Interviewer: The target is the UPF0178 protein EF_0842: MKIFVDGDGSPVKETVIEVAVEKALDVVIVTSVDHYSLKDYPENVSFVYVDKGADAADFKIVQLIKKGDLLITQDYGLASLVLPKGVLVLHQLGYQYTKENIDGLLEQRYFSGQIRRKGGRTKGPKPFTDQDRTTFKQALIELVKRSL

The starting design is a 94-residue minibinder: HKTREELVREGERWIREIQRAIDDAEDLIEELRRRGELEDAREAEDLKRELERFKRFMQYAVEEVQDPEDLAFLLRVFAYELKYIKMSVEEYKS

Predicted structure:
Amino acid sequence: MKIFVDGDGSPVKETVIEVAVEKALDVVIVTSVDHYSLKDYPENVSFVYVDKGADAADFKIVQLIKKGDLLITQDYGLASLVLPKGVLVLHQLGYQYTKENIDGLLEQRYFSGQIRRKGGRTKGPKPFTDQDRTTFKQALIELVKRSL
Amino acid sequence: HKTREELVREGERWIREIQRAIDDAEDLIEELRRRGELEDAREAEDLKRELERFKRFMQYAVEEVQDPEDLAFLLRVFAYELKYIKMSVEEYKS
């Protein structure tokens, strides 16, 4: 099992690395060259750099990810592309995408977004809290345990 | 049980529908800019980018996914997402 993360947008990258070190799992961070970092990372972390461009990271993930690997994403489209491959998908809020639940998750996303737009307000990002990080970490540990 | 060929034709129809929604979003963006509604124009640009992204995902599914059951799943999921994006574009036209 390798754990794939989109390096450009994930608030849980450090949490994923922490759990992966504890579980002796490899992490693949896919990111654009514009986000190159000098920060030291553990040996189990590898980076795949892509040129900037629409969905370049997404399609590189689809190319590299294999049955039994884990993808961390909030992106429903990317989740849909990898689920048929037998890939596990975990949202950064700690819930799993499955072929069985994704329709309901899409409906919930649409309903929430429609309410905000009809209110005439610009949608602002919710802050990712320490509680959200804890919830994600617990879900990640449980998912990895079920899969090993 | 739909054949892969039937599903590909359905996906190609979806791609054309997505392209029409992209074109509608472009017209909407130009109208909002002309009226000085720049914040709404920016939101419509975000919707257009979402449509362009789903077009590329649908193109990938049609071209690369060989298993008909997997392709059928992708078409169903993308149809839900397209439905919601199109309704959002129509709401800005009101």
């Amino acid at each position: 099992m390798k754990i794939f993360v989109d390096g450009d947008g994930s608030p849980v990258k450090e949490t994923v690395i922490e759990v992966a070190v504890e579980k002796a799992l490899d992490v693949v961070i896919v990111t654009s060259v514009d986000h190159y970092s000098l920060k030291d990372y553990p040996e189990n972390v590898s980076f795949v750099y892509v040129d900037k461009g629409a969905d370049a990271a997404d399609f590189k993930i689809v190319q590299l990810i294999k049955k039994g690997d884990l993808l961390i994403t909030q992106d429903y489209g990317l989740a849909s592309l990898v689920l048929p491959k037998g890939v596990l998908v975990l949202h950064q809020l700690g819930y799993q995408y499955t072929k069985e639940n994704i329709d309901g998750l899409l409906e919930q996303r649409y309903f929430s977004g429609q309410i905000r737009r009809k209110g005439g307000r610009t949608k602002g990002p919710k802050p990712f809290t320490d509680q959200d990080r804890t919830t994600f970490k617990q879900a990640l540990i449980e998912l990895v345990k079920r899969s090993l | 049980h739909k054949t892969r060929e039937e599903l590909v034709r359905e996906g190609e129809r979806w791609i054309r529908e997505i392209q029409r929604a992209i074109d509608d979003a472009e017209d909407l963006i130009e109208e909002l800019r002309r009226r000085g509604e720049l914040e709404d124009a920016r939101e419509a640009e975000d919707l257009k980018r979402e449509l362009e992204r789903f077009k590329r995902f649908m193109q990938y599914a049609v071209e690369e996914v060989q298993d008909p059951e997997d392709l059928a799943f992708l078409l169903r999921v993308f149809a839900y997402e397209l439905k919601y994006i199109k309704m959002s574009v129509e709401e800005y036209k009101s």

How does it sit?

Designer: Its second and third helices face the target. Binder F57, Y60, L74 and F78 gather around target L81, binder R53 pairs with target D55, D58 and D75, and the third helix runs past target L106 and Y110. All structures and effects here are computed predictions, with no binding measurements behind them.

Interviewer: What does Y80L do?

Designer: The predicted effect is positive. On the third helix, tyrosine rests against target L106, while leucine also reaches D103, so the smaller side chain may fit better. Binder E50 gains a salt bridge to target R109. This variant becomes the template for further mutations.

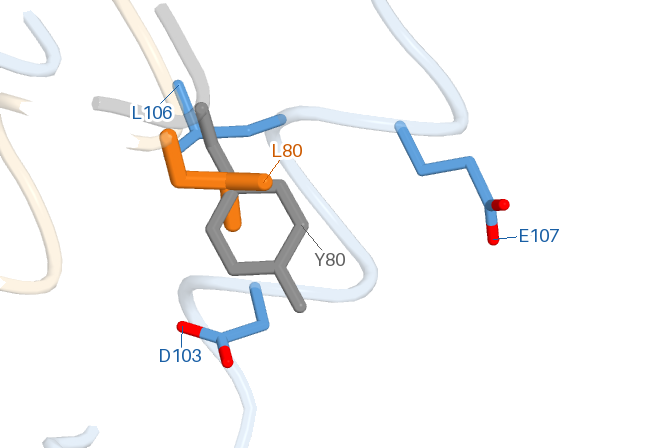
Y80L beside target D103, L106 and E107, with the old side chain gray, the new one orange and target residues blue. In every panel, a dashed line is a polar contact in that particular model; the text goes by what most predictions agree on, which may be fewer bonds.

Interviewer: And E91D, near that helix's end?

Designer: It is predicted to be neutral, so the template stays. The shorter acid loses a hydrogen bond to target Q114 but still engages Y110 and R117.

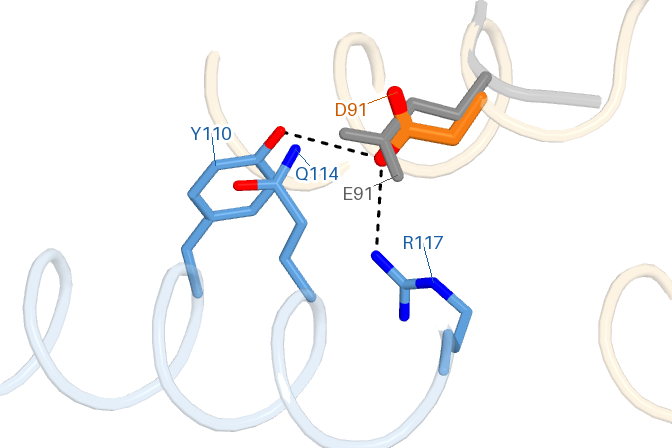
E91D with target Y110, Q114 and R117.

Interviewer: What about E50Y+F57G, on the second helix?

Designer: The pair is predicted to be deleterious. Tyrosine trades the salt bridge to target R109 for a hydrogen bond, and glycine removes a ring that lay against target D55, F59, G77 and L81. Either loss could matter.

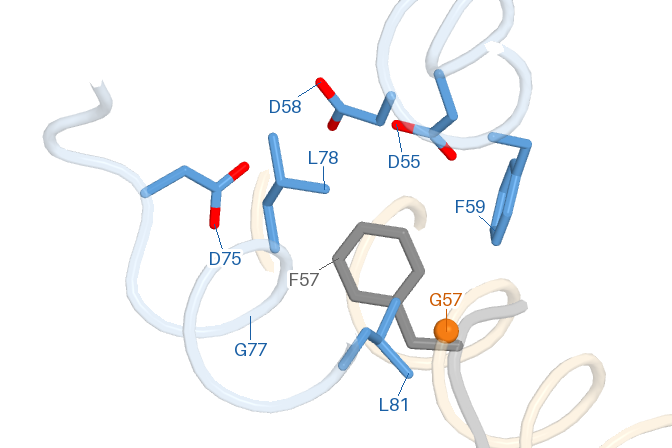
F57G with target D55, F59, G77 and L81.

Interviewer: How does E81I fare?

Designer: Its predicted effect is neutral. Isoleucine gives up the salt bridge to target R109, keeps L106 and adds Y76, so packing may offset the lost charge pair.

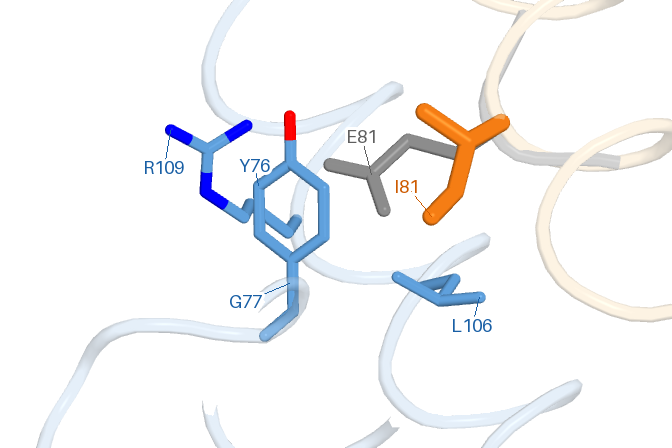
E81I with target Y76, L106 and R109.

Interviewer: And R56A?

Designer: The prediction is essentially unchanged. Arginine touches target A54 and pairs with D55, whereas alanine contacts only F59. That salt bridge appears dispensable.

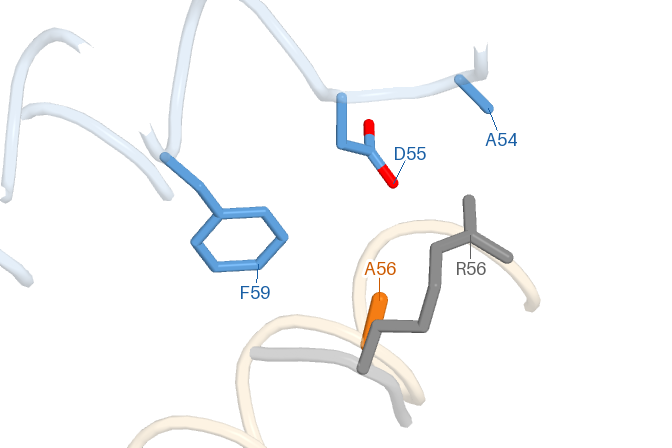
R56A with target A54, D55 and F59.

Interviewer: What happens with E91L?

Designer: This too is predicted to be neutral. Leucine forfeits the polar bonds to target Y110, Q114 and R117 and only grazes the surface, suggesting those bonds add little. The template still carries just Y80L.

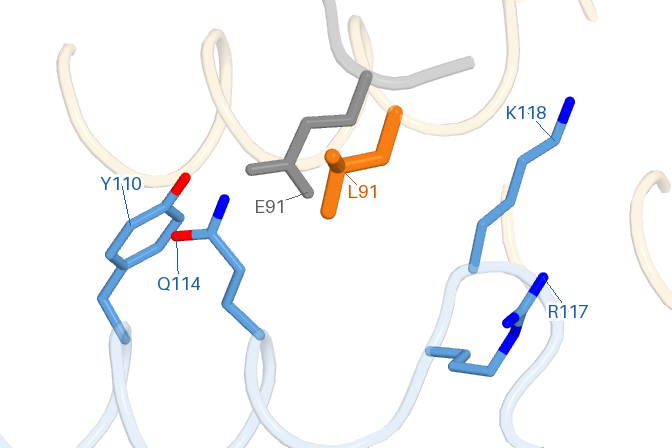
E91L with target Y110, Q114, R117 and K118.

Interviewer: What about R53K+E91D?

Designer: The predicted effect is positive, and both join the template. Lysine keeps the salt bridges to target D55, D58 and D75, while aspartate exchanges the hydrogen bond to target Q114 for a backbone one with R117. E91D alone is neutral, which points to lysine or the combination.

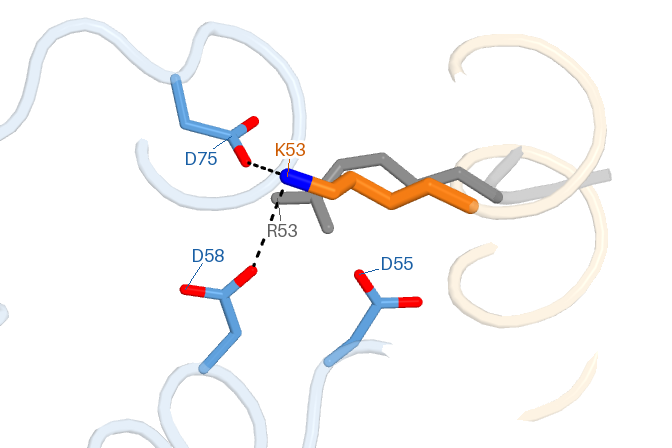
R53K with target D55, D58 and D75.

Interviewer: And E81L+Y84N?

Designer: Together they are predicted to be deleterious. Leucine loses the salt bridge to target R109, and asparagine touches only target Y110, where tyrosine also covered L106 and E107. Since E81I is tolerated, Y84N is the likelier cause, though it is not isolated.

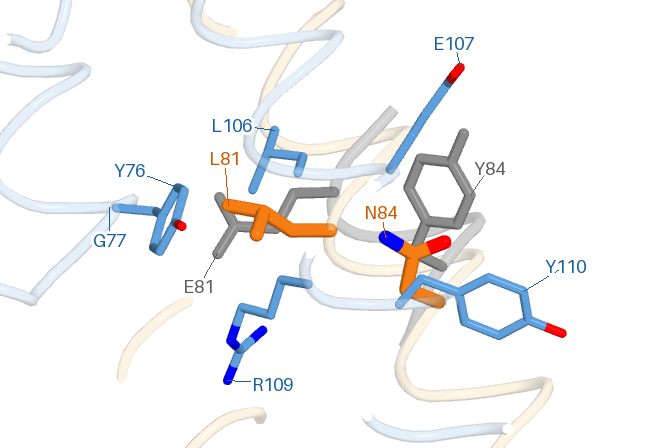
E81L+Y84N with target L106, E107, R109 and Y110.

Interviewer: What does L80A do?

Designer: It has a negative predicted effect. Alanine loses target D103 and hardly reaches L106, so this position seems to need enough bulk to span the gap.

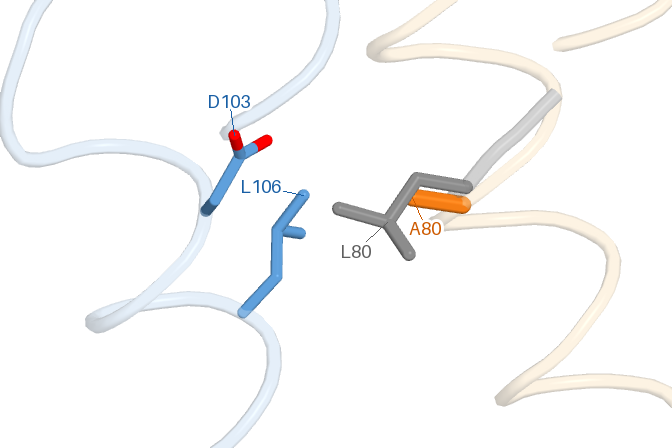
L80A with target D103 and L106.

Interviewer: And Y84R?

Designer: It is predicted to be strongly deleterious. Arginine still meets target Y110 but loses L106 and E107, and brings a positive charge near target R109. Repulsion probably compounds the loss of the ring's broad packing.

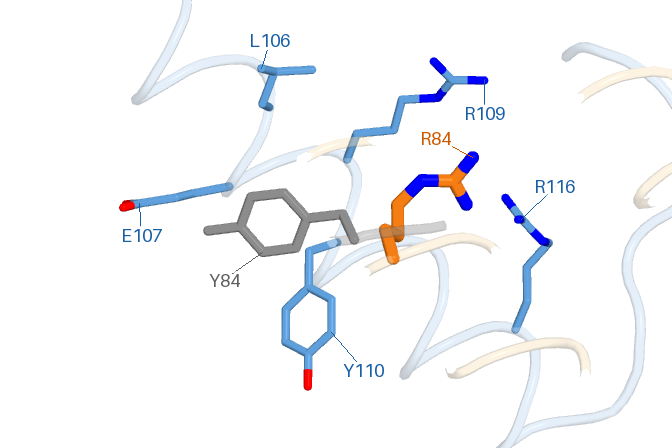
Y84R with target L106, E107, R109 and Y110.

Interviewer: How about F54L, on the second helix?

Designer: It is predicted to be beneficial and enters the template. Neither side chain touches the target consistently. Elsewhere, binder F78 gains contact with target G77, and binder E50 loses its salt bridge to target R109. These contacts do not clearly explain the gain.

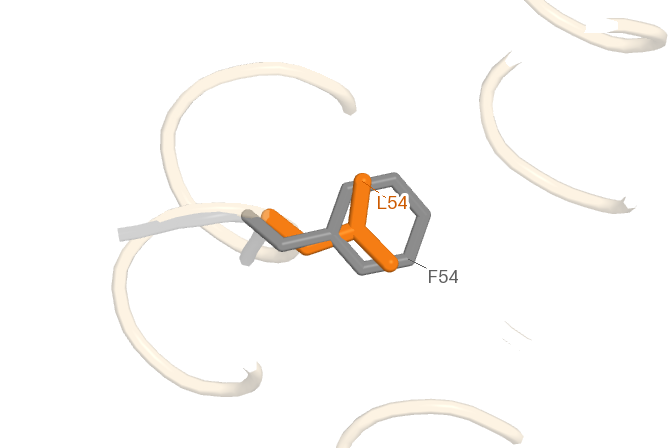
F54L, with no target residue near enough to draw.

Interviewer: What comes of L80R+Y84E?

Designer: The predicted effect is negative. Arginine pairs with target E107 instead of lying against D103 and L106, and glutamate retains only target Y110. The new salt bridge apparently cannot repay the packing lost across both positions.

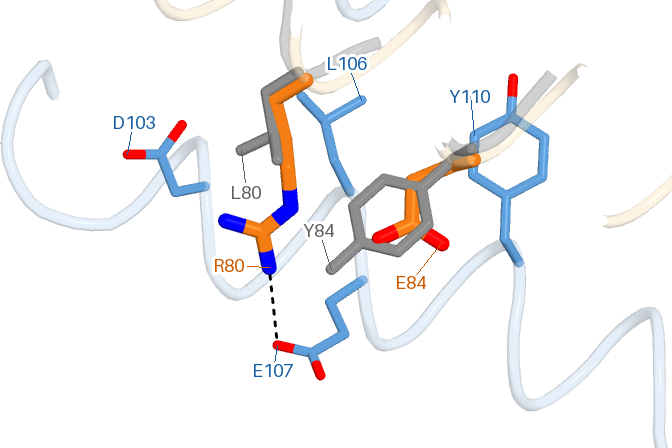
L80R+Y84E with target D103, L106, E107 and Y110.

Interviewer: And S88K?

Designer: That mutation is predicted to be deleterious. Serine brushes target Y110, while lysine finds no stable partner. Binder Y84 shifts from target L106 and E107 toward R109, and binder K53 loses its salt bridge to target D55, so the long, charged side chain may disturb how the binder sits.

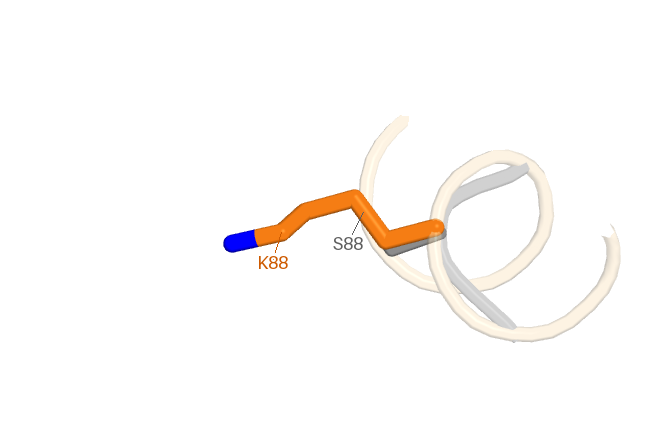
S88K, with the old binder laid onto the new pose and no target residue near enough to draw.

Interviewer: What if K53R restores the arginine?

Designer: The reversal has a negative predicted effect, which isolates lysine as the preferred residue. Both pair with target D55, D58 and D75, so the salt bridges alone do not explain the preference.

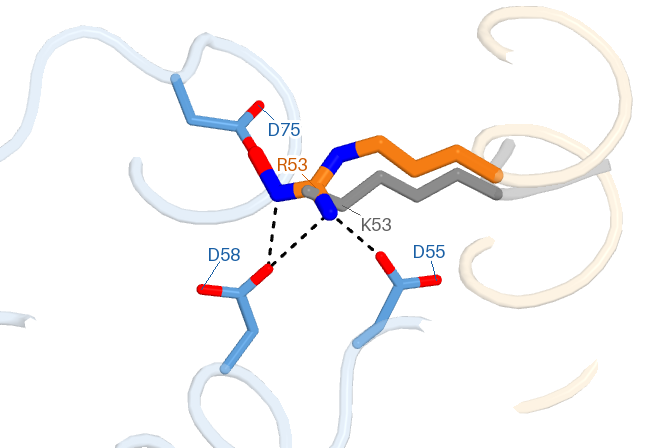
K53R with target D55, D58 and D75.

Interviewer: How does E43N+E81D compare?

Designer: It is predicted to be neutral and is not kept. Asparagine lets go of target K123, while aspartate preserves the contact with target L106 and the salt bridge to R109.

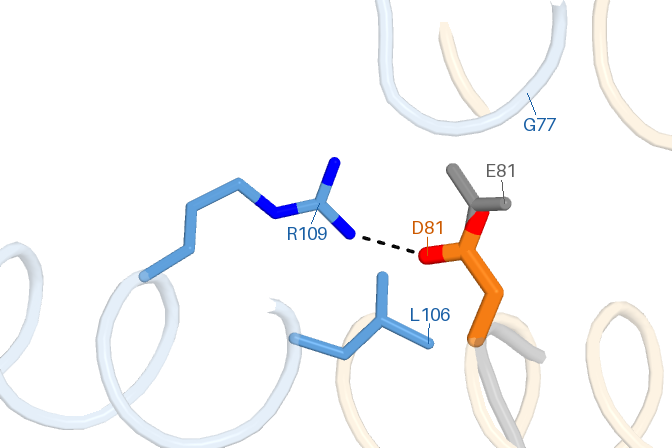
E81D with target G77, L106 and R109.

Interviewer: And K53Y?

Designer: Here the predicted effect is negative. Tyrosine leans on target A54, and the salt bridges to D55, D58 and D75 vanish. An uncharged ring is probably a poor match for that acidic cluster.

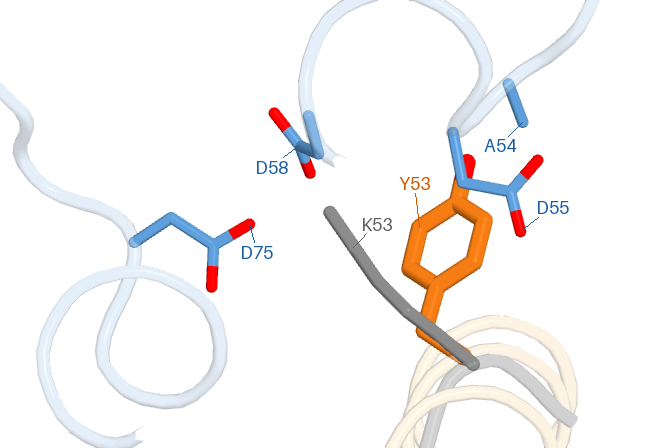
K53Y with target A54, D55, D58 and D75.

Interviewer: What about L74S+L80R?

Designer: This variant is predicted to be deleterious. Serine replaces packing against target S80 and L81 with a hydrogen bond to the S80 backbone. Arginine pairs with target D103 but leaves L106. Both trade nonpolar contact for polar bonds, and their effects cannot be separated.

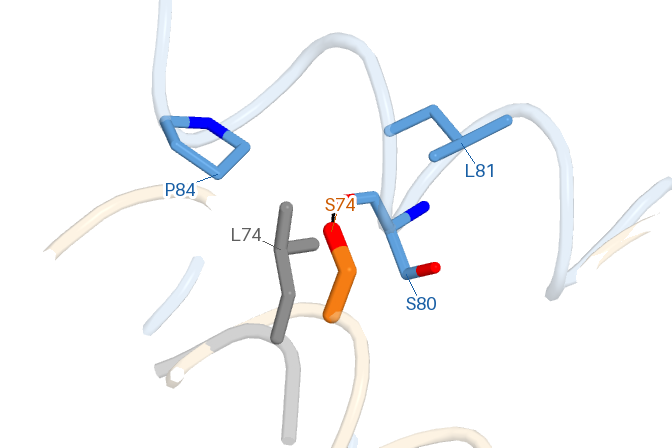
L74S with target S80, L81 and P84.

Interviewer: And Y92F?

Designer: The predicted effect is neutral, so the template stays. Either ring rests against target R117, suggesting the hydroxyl matters little.

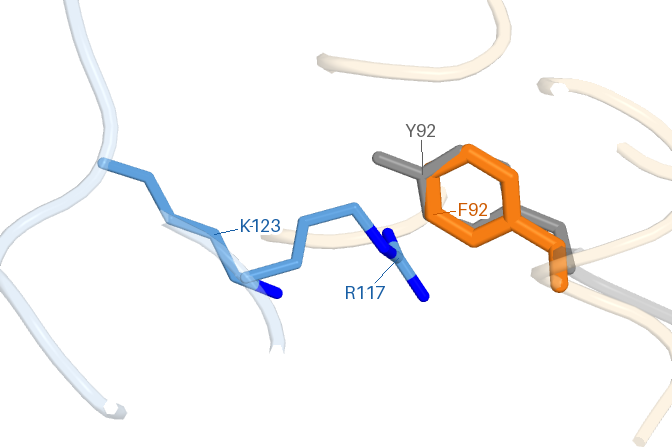
Y92F with target R117 and K123.

Interviewer: Which design comes out best overall?

Designer: The one carrying R53K+F54L+Y80L+E91D. Its predicted effect relative to the start is strongly positive, and its interface is modelled with confidence. Its sequence is: HKTREELVREGERWIREIQRAIDDAEDLIEELRRRGELEDAREAEDLKRELEKLKRFMQYAVEEVQDPEDLAFLLRVFALELKYIKMSVEDYKS

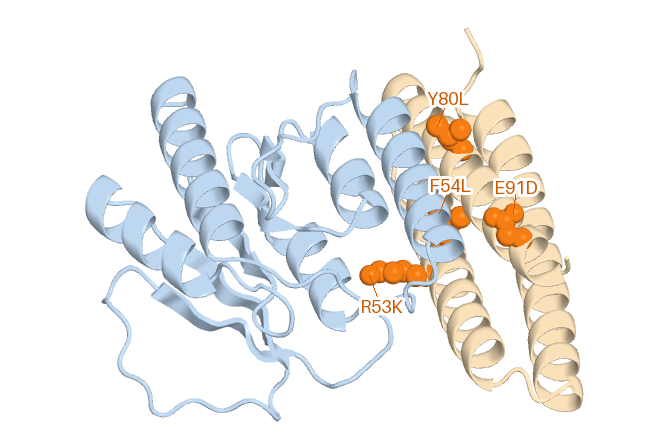
The final complex, with the target pale blue, the binder pale orange and side chains that differ from the start as orange spheres.

Interviewer: What does this target want from a binder?

Designer: The predictions favor lysine at binder position 53, facing target D55, D58 and D75, along with leucine at 80 and tyrosine at 84 against the target helix bearing L106 and Y110. Binder F57 and L74 seem worth keeping as nonpolar partners for target L81, though that evidence comes from paired mutations. Leucine is preferred to phenylalanine at 54 despite lacking a steady contact, while binder positions 43, 56, 81, 91 and 92 each tolerate some change.

The predictions argue against removing the charge at 53, shrinking 80 to alanine, or placing a long positive side chain at 84 or 88. They also disfavor giving up packing around target L81 and L106 in exchange for new polar bonds.